Interviewer: The target is a DUF4177 domain-containing protein from Chloroflexota, and the binder is a nanobody.

Target sequence: MTKWEYMYAKAYKEKIEEINGKDVGVFKPQGFLGGIMEGQPEVSEFLEKSGQDGWEVVGICPASEGASYWRLILKRPIS

Starting binder: QVQLVESGGGSVQAGGSLRLSCAASGVTSSILNMGWFRQAPGKQREFVAAISREDGSTYYADSVKGRFTITRDNAKNTMYLQMDSLKPEDTAVYYCNAQAAFLSGFVLNYWGQGTQVTVSS

Co-folded model of the target and the binder:
């Protein structure tokens, strides 16, 4: 029986702000101070990389934070 | 999932020393960097110090260079911040941070609960 894991992302416009309630950033060793604060991933880049890692979008919805906030729900098999 | 627990905060006189500890647990193999941030009342959270898991490289904010030393004990998954020559402007809540690998090129930030450091003049 296939088992699934889920990922919940919060986006503002075309940037991913959080994944599973954690701040997300682009890794920058030289720019450690600004990893999260300077470089949120583009939604398009997030979708490309998550798809390459086996994630499938299964839903999107508006978020209560405001008009430009929205959420993505993704799943992938773990067994 | 990474959990972080800070300890070692407290009150000291200016010129004194404190040592902060941050113990990491959970999926610690994914951690790329650990570090300390601080936030004084009414101010933005600011970077203090960080250490790379891969090569042990250290990074410091200019305001703490020469006074603070970050170290790690990989066997215990614990990071330390030795704070010497403390000044009243170092007064803040200090947060442990871990950046864990997530997808190629992304990180997730994990934060501890914070520990208060108060430096009286």
């Amino acid at each position: 029986m296939t088992k699934w894991e889920y990922m919940y992302a919060k986006a503002y416009k075309e940037k991913i702000e959080e994944i599973n309630g954690k701040d997300v950033g682009v890794f920058k060793p030289q720019g450690f101070l600004g990893g999260i604060m300077e470089g949120q991933p583009e939604v398009s880049e997030f979708l490309e990389k998550s798809g390459q890692d086996g994630w499938e979008v299964v839903g999107i919805c508006p978020a209560s934070e405001g008009a430009s906030y929205w959420r993505l729900i993704l799943k992938r098999p773990i067994s | 999932q990474v959990q972080l627990v800070e300890s070692g905060g407290g009150s000291v006189q200016a010129g004194g020393s404190l040592r902060l500890s941050c113990a990491a647990s959970g999926v610690t193999s994914s951690i790329l960097n650990m570090g300390w941030f601080r936030q004084a009342p009414g101010k933005q959270r600011e970077f203090v110090a960080a250490i790379s898991r891969e090569d042990g490289s250290t990074y410091y904010a200019d305001s703490v260079k020469g006074r603070f030393t970050i170290t790690r004990d990989n066997a215990k998954n614990t990071m330390y911040l030795q704070m010497d020559s403390l000044k009243p402007e170092d007064t803040a809540v200090y947060y442990c941070n871990a950046q864990a690998a997530f997808l190629s090129g992304f990180v997730l930030n994990y934060w501890g609960q914070g520990t208060q450091v108060t430096v009286s003049s």

Where do they meet?

Designer: The binder's CDR3 loop runs along target residues Lys22 to Phe27 and reaches a helix bearing Phe46, Lys49 and Asp53. Numbering is sequential along each chain, not an antibody scheme. All structures and outcomes here are computed, with no binding measured.

Interviewer: The first trial is F102N. The binder's Phe102 rests against target Met7 and Ile19. What happens?

Designer: Predicted affinity decreases. Asn102 finds no lasting contact and the binder shifts, probably because a small polar group covers this greasy patch poorly.

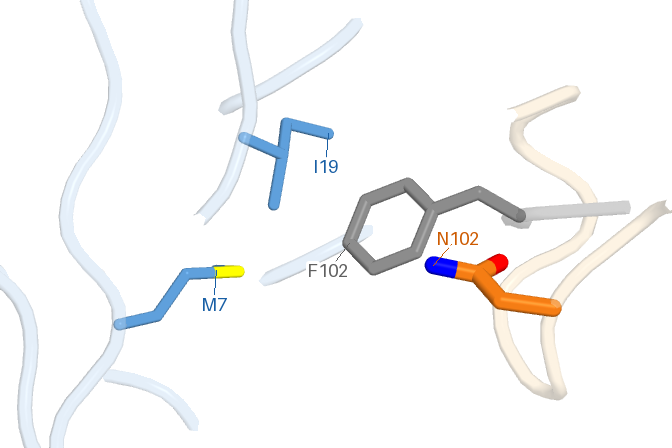
F102N near target Met7 and Ile19, with the old side chain gray, the new one orange and target residues blue. The close-ups each come from a single predicted structure, whose polar contacts are dashed; the text goes by what most predictions agree on, which may be fewer bonds.

Interviewer: And F106G? That ring touches target Val26, Pro41, Glu45, Phe46 and Lys49.

Designer: Predicted affinity decreases sharply, and the binder cannot be placed reliably. Glycine has no side chain, so the edit likely removes an anchor.

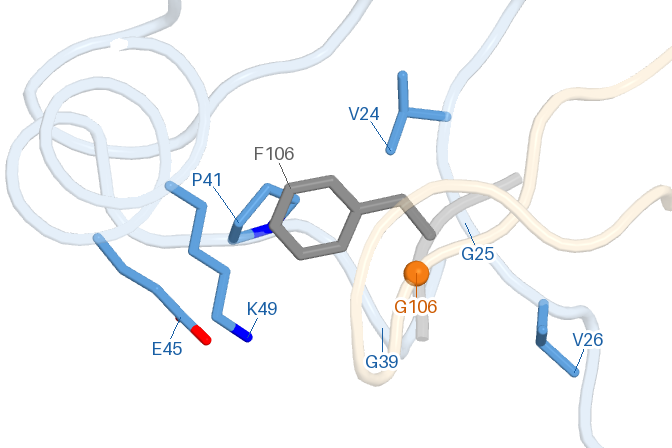
F106G among target Val26, Pro41, Glu45 and Lys49.

Interviewer: What about G105A with Y110R? Binder Gly105 shares a backbone hydrogen bond with target Phe27, and Tyr110 lies against target Lys22.

Designer: Together they decrease predicted affinity. Ala105 touches target Lys49, which loses its bond to binder Ser104, while Arg110 puts positive charge beside target Lys22. Either could be responsible.

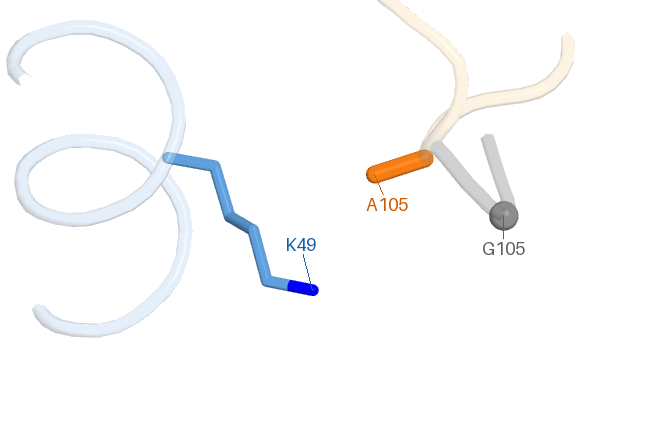
G105A beside target Lys49.

Interviewer: Q99D changes a glutamine that touches target Phe32. The result?

Designer: A decrease in predicted affinity. Asp99 meets target Val26, and the binder moves, pulling its Leu103 from target Phe46 and Ser50. Aspartate may be too short here.

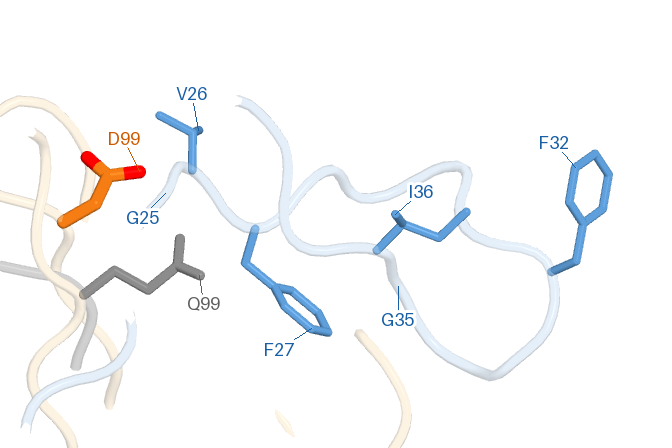
Q99D near target Val26, Phe27 and Phe32.

Interviewer: How about S104W? The serine has a backbone hydrogen bond to target Lys49.

Designer: Predicted affinity increases, making this the best design so far. The binder resettles, and Trp104 keeps that bond, adds one to target Asp53, and contacts target Met7, Phe46, Lys49, Ser50, Asp53 and Trp55. Its broad indole ring plausibly fills space that serine leaves empty.

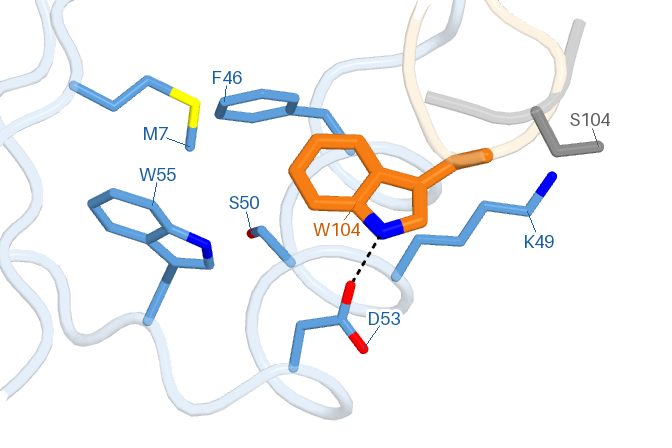
S104W among target Met7, Phe46, Lys49, Ser50, Asp53 and Trp55.

Interviewer: On that design comes N109S. Binder Asn109 pairs backbones with target Asp23, leans on it, and hydrogen-bonds to the target backbone at Asp23 and Gly25.

Designer: Predicted affinity decreases. Ser109 retains only the backbone pairing, apparently lacking the reach for the rest.

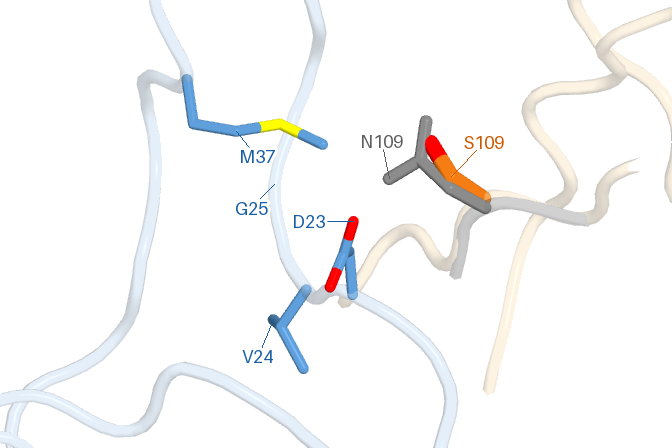
N109S near target Asp23, Val24 and Gly25.

Interviewer: And Y59S with F106K? The tyrosine, in CDR2, touches target Pro29; the phenylalanine touches target Ile19, Pro41, Glu45, Phe46 and Lys49.

Designer: There is a large decrease in predicted affinity, and no dependable binding arrangement emerges. Putting a charge in the ring's largely nonpolar seat is the likelier cause, though Y59S may contribute.

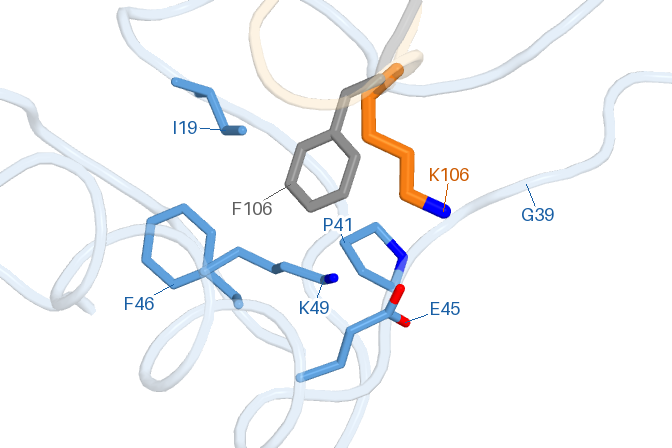
F106K among target Ile19, Pro41, Phe46 and Lys49.

Interviewer: What of F102L with W104F? Binder Phe102 now touches only target Ile19, while Trp104 lies against the target helix, Met7 and Trp55.

Designer: Predicted affinity decreases. Leu102 has no stable partner, and Phe104 loses target Phe46 and both hydrogen bonds. Both smaller side chains may fit less snugly.

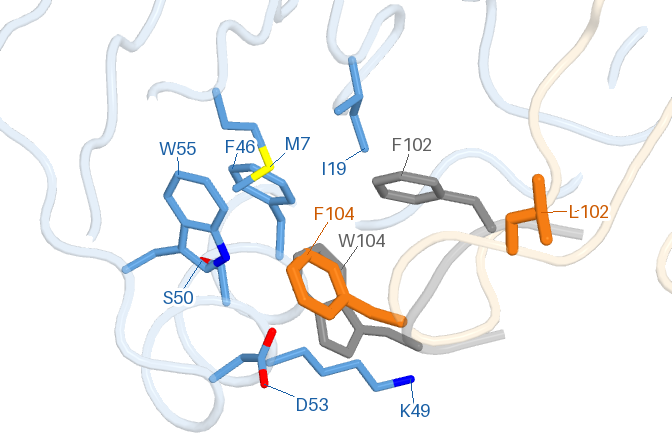
W104F and F102L near target Met7, Ile19, Phe46 and Asp53.

Interviewer: Next is Y59R with L108F. The tyrosine contacts target Pro29, and the leucine target Lys22 and Val24.

Designer: The pair decreases predicted affinity. Arg59 only grazes target Pro29. Phe108 adds target Ile19, but binder Phe102 loses it, so the two rings may compete for room.

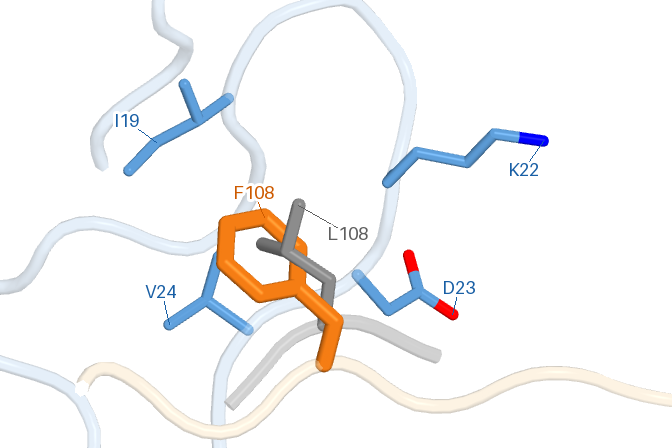
L108F near target Ile19, Lys22 and Val24.

Interviewer: What does N109L do, replacing the asparagine bonded to target Asp23 and Gly25?

Designer: Predicted affinity is essentially unchanged, and the asparagine stays. In a shifted pose, Leu109 keeps the backbone pairing and lies along target Asp23, Val24 and Gly25. That packing may offset the lost side-chain hydrogen bonds.

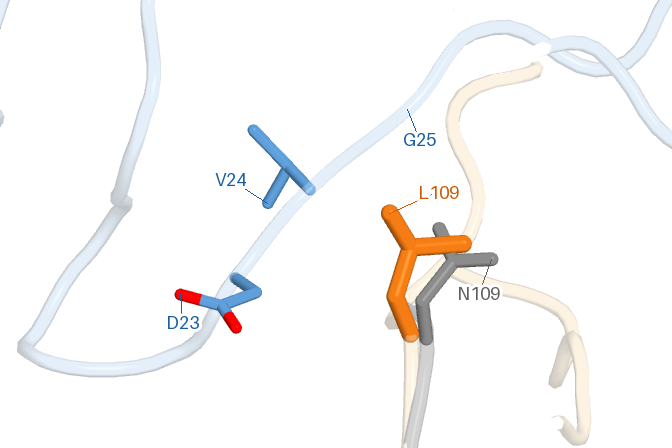
N109L near target Asp23, Val24 and Gly25, with the old binder laid onto the new pose.

Interviewer: And N109Y with Y110R, changing that same asparagine and the tyrosine on target Lys22?

Designer: Predicted affinity decreases. The binder moves, and Tyr109 reaches target Val24, Gly25 and Ile36 but gives up Asp23, while Arg110 holds nothing consistently. This end of the loop seems to lose its alignment.

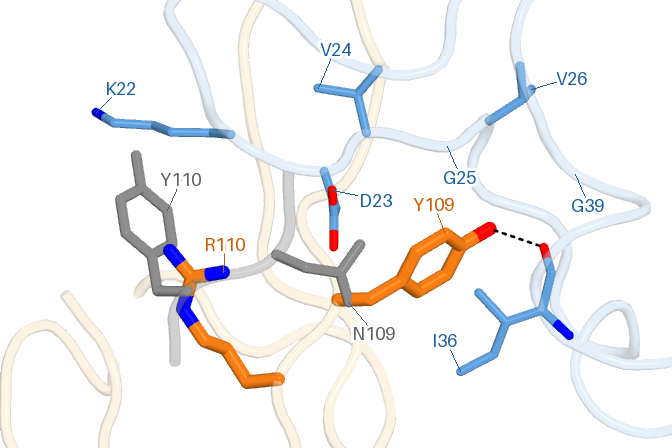
N109Y and Y110R near target Lys22, Asp23, Gly25 and Ile36.

Interviewer: How about Q99E with L103E? The glutamine now touches target Val26, and the leucine has no persistent contact.

Designer: Predicted affinity increases, and both edits carry forward. Glu99 keeps target Val26 and hydrogen-bonds to the backbone of target Phe27; a carboxylate is a good acceptor for a backbone NH. Glu103 sits near the like-charged target Asp53, so the new bond is the more obvious explanation, but neither edit is isolated.

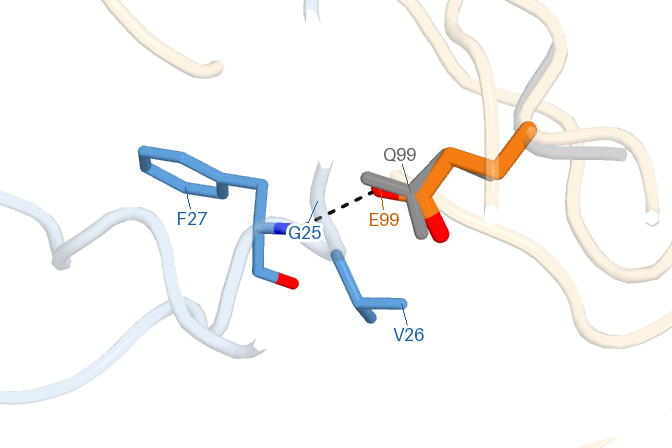
Q99E beside target Gly25, Val26 and Phe27.

Interviewer: Then E99R replaces that glutamate at target Val26 and Phe27.

Designer: Predicted affinity decreases steeply. Arg99 goes to target Ile36, and the binder's framework residues Phe37 and Phe47 leave target Phe27. Arginine is longer and cannot accept that hydrogen bond, which may drive the rearrangement.

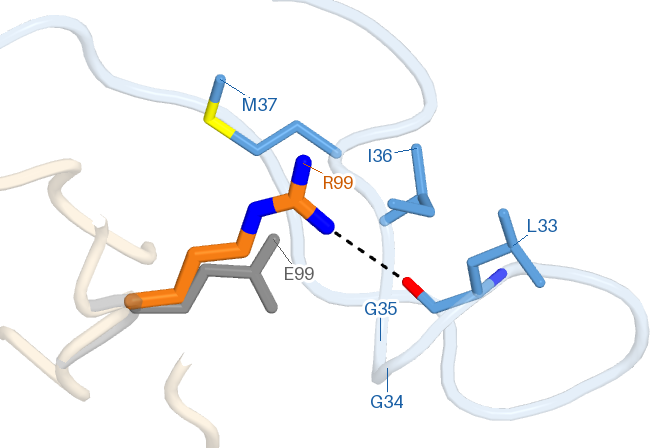
E99R near target Leu33 and Ile36, with the old binder laid onto the new pose.

Interviewer: What about N109Q? The asparagine still bonds to target Asp23 and Gly25.

Designer: This increases predicted affinity and joins the best design so far. Gln109 keeps the backbone pairing with target Asp23 and the bond to Gly25, and also touches target Met37. One extra methylene seems to add packing while preserving the amide.

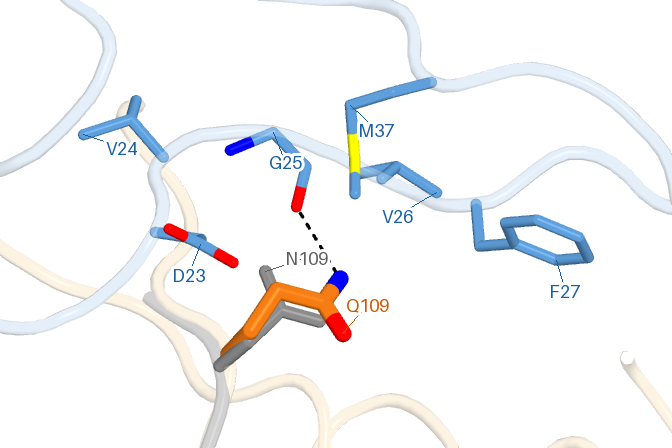
N109Q near target Asp23, Gly25 and Met37.

Interviewer: And Y59G with L108I? The tyrosine now lacks a regular target contact; the leucine touches target Lys22 and Val24.

Designer: Predicted affinity decreases greatly. Ile108 keeps both partners and Gly59 has none, so local contacts don't explain it. Binder Phe47, Glu99 and Gln109 each lose packing, suggesting an indirect effect.

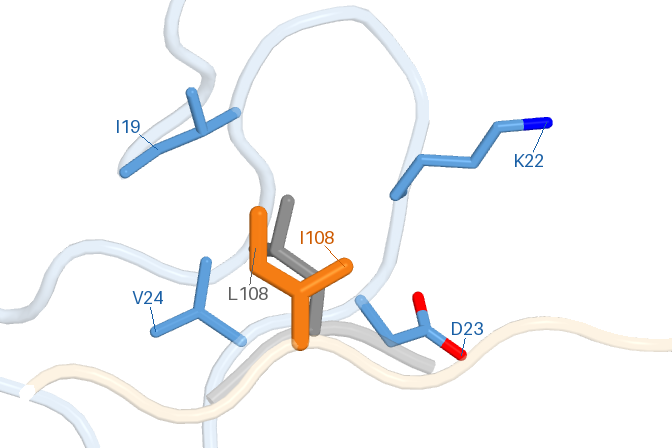
L108I beside target Lys22 and Val24.

Interviewer: Q109I changes the glutamine contacting target Asp23, Gly25 and Met37. What follows?

Designer: A large decrease in predicted affinity. Ile109 holds only target Asp23, and the binder's framework slips off target Phe27 and Pro29. Since leucine is tolerated in an earlier trial, branching next to the backbone may matter alongside losing the amide.

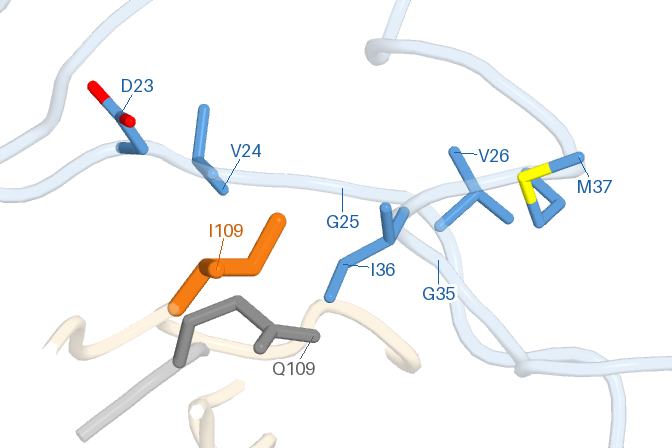
Q109I near target Asp23, Gly25 and Met37.

Interviewer: What of E99N with W104S? The glutamate engages target Val26 and Phe27, and the tryptophan the target helix, Met7 and Trp55.

Designer: Predicted affinity decreases sharply. Asn99 loses the bond to target Phe27. Ser104 bonds to target Lys49 and Asp53, and binder Glu103 gains a salt bridge with target Arg76, but these polar gains apparently cannot replace the lost bond and ring packing.

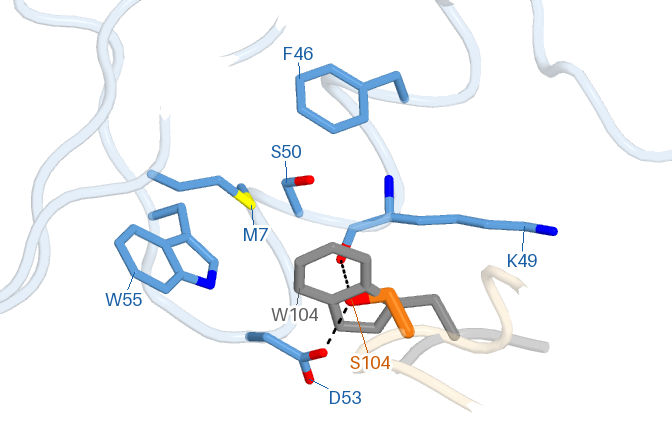
W104S among target Met7, Phe46, Lys49, Asp53 and Trp55.

Interviewer: And F102R with Y110F? The phenylalanine covers target Met7 and Ile19, and the tyrosine target Lys22.

Designer: They decrease predicted affinity by a wide margin. Phe110 keeps its contact, whereas Arg102 settles on nothing and binder Trp104 loses target Phe46. A charge facing the nonpolar patch is the likelier problem, though the edits aren't separated.

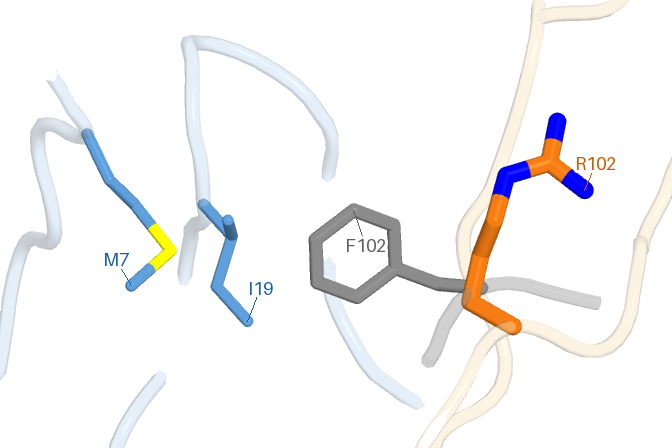
F102R near target Met7 and Ile19.

Interviewer: What does E99R do with Gln109 in the binder? The glutamate still contacts target Val26 and Phe27.

Designer: Predicted affinity decreases, though less steeply than before. Arg99 meets target Ile36 and Met37, and the framework again leaves target Phe27, consistent with the same poor fit.

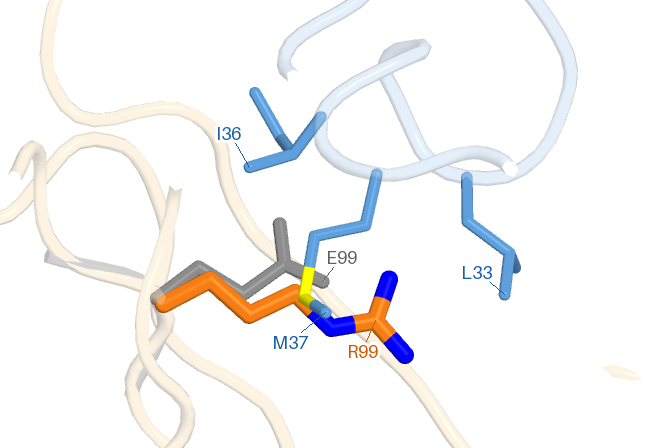
E99R near target Leu33, Ile36 and Met37, with the old binder laid onto the new pose.

Interviewer: Which design is best overall?

Designer: The one carrying Q99E, L103E, S104W and N109Q. Predicted affinity increases greatly over the start, and the interface is modelled with confidence.

Final binder: QVQLVESGGGSVQAGGSLRLSCAASGVTSSILNMGWFRQAPGKQREFVAAISREDGSTYYADSVKGRFTITRDNAKNTMYLQMDSLKPEDTAVYYCNAEAAFEWGFVLQYWGQGTQVTVSS

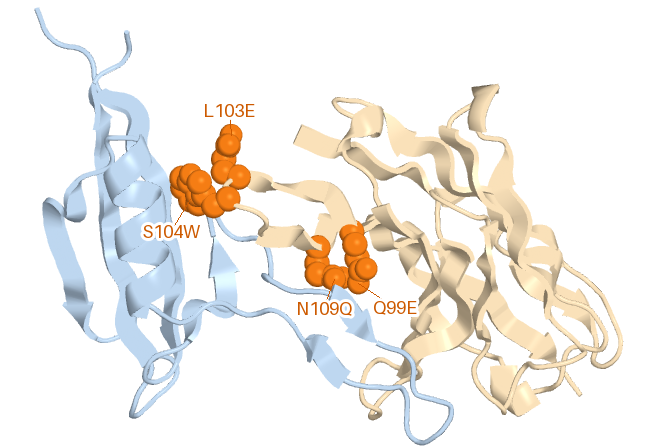
The final complex, with the target pale blue, the binder pale orange and side chains that differ from the start as orange spheres.

Interviewer: So what does this target want from a binder?

Designer: The predictions favor a CDR3 with three aromatic anchors: Phe102 on target Met7 and Ile19, Trp104 between the target helix and Trp55, and Phe106 against target Ile19, Pro41, Phe46 and Lys49.

They also favor hydrogen bonds to the target's backbone. Binder Val107 pairs with target Gly25, Glu99 reaches target Phe27, and Gln109 pairs with target Asp23 while offering a long amide side chain. Around these, binder Leu108 and Tyr110 cover target Lys22, and framework Phe37 and Phe47 cover target Phe27. The value of binder Glu103 alone is unknown.

On the binder, the predictions argue against shrinking or charging the aromatic anchors, against aspartate or arginine at 99, and against serine or isoleucine at 109. Changes at 59, 105, 108 and 110 also fare poorly, but they appear only in pairs, so that warning is less certain.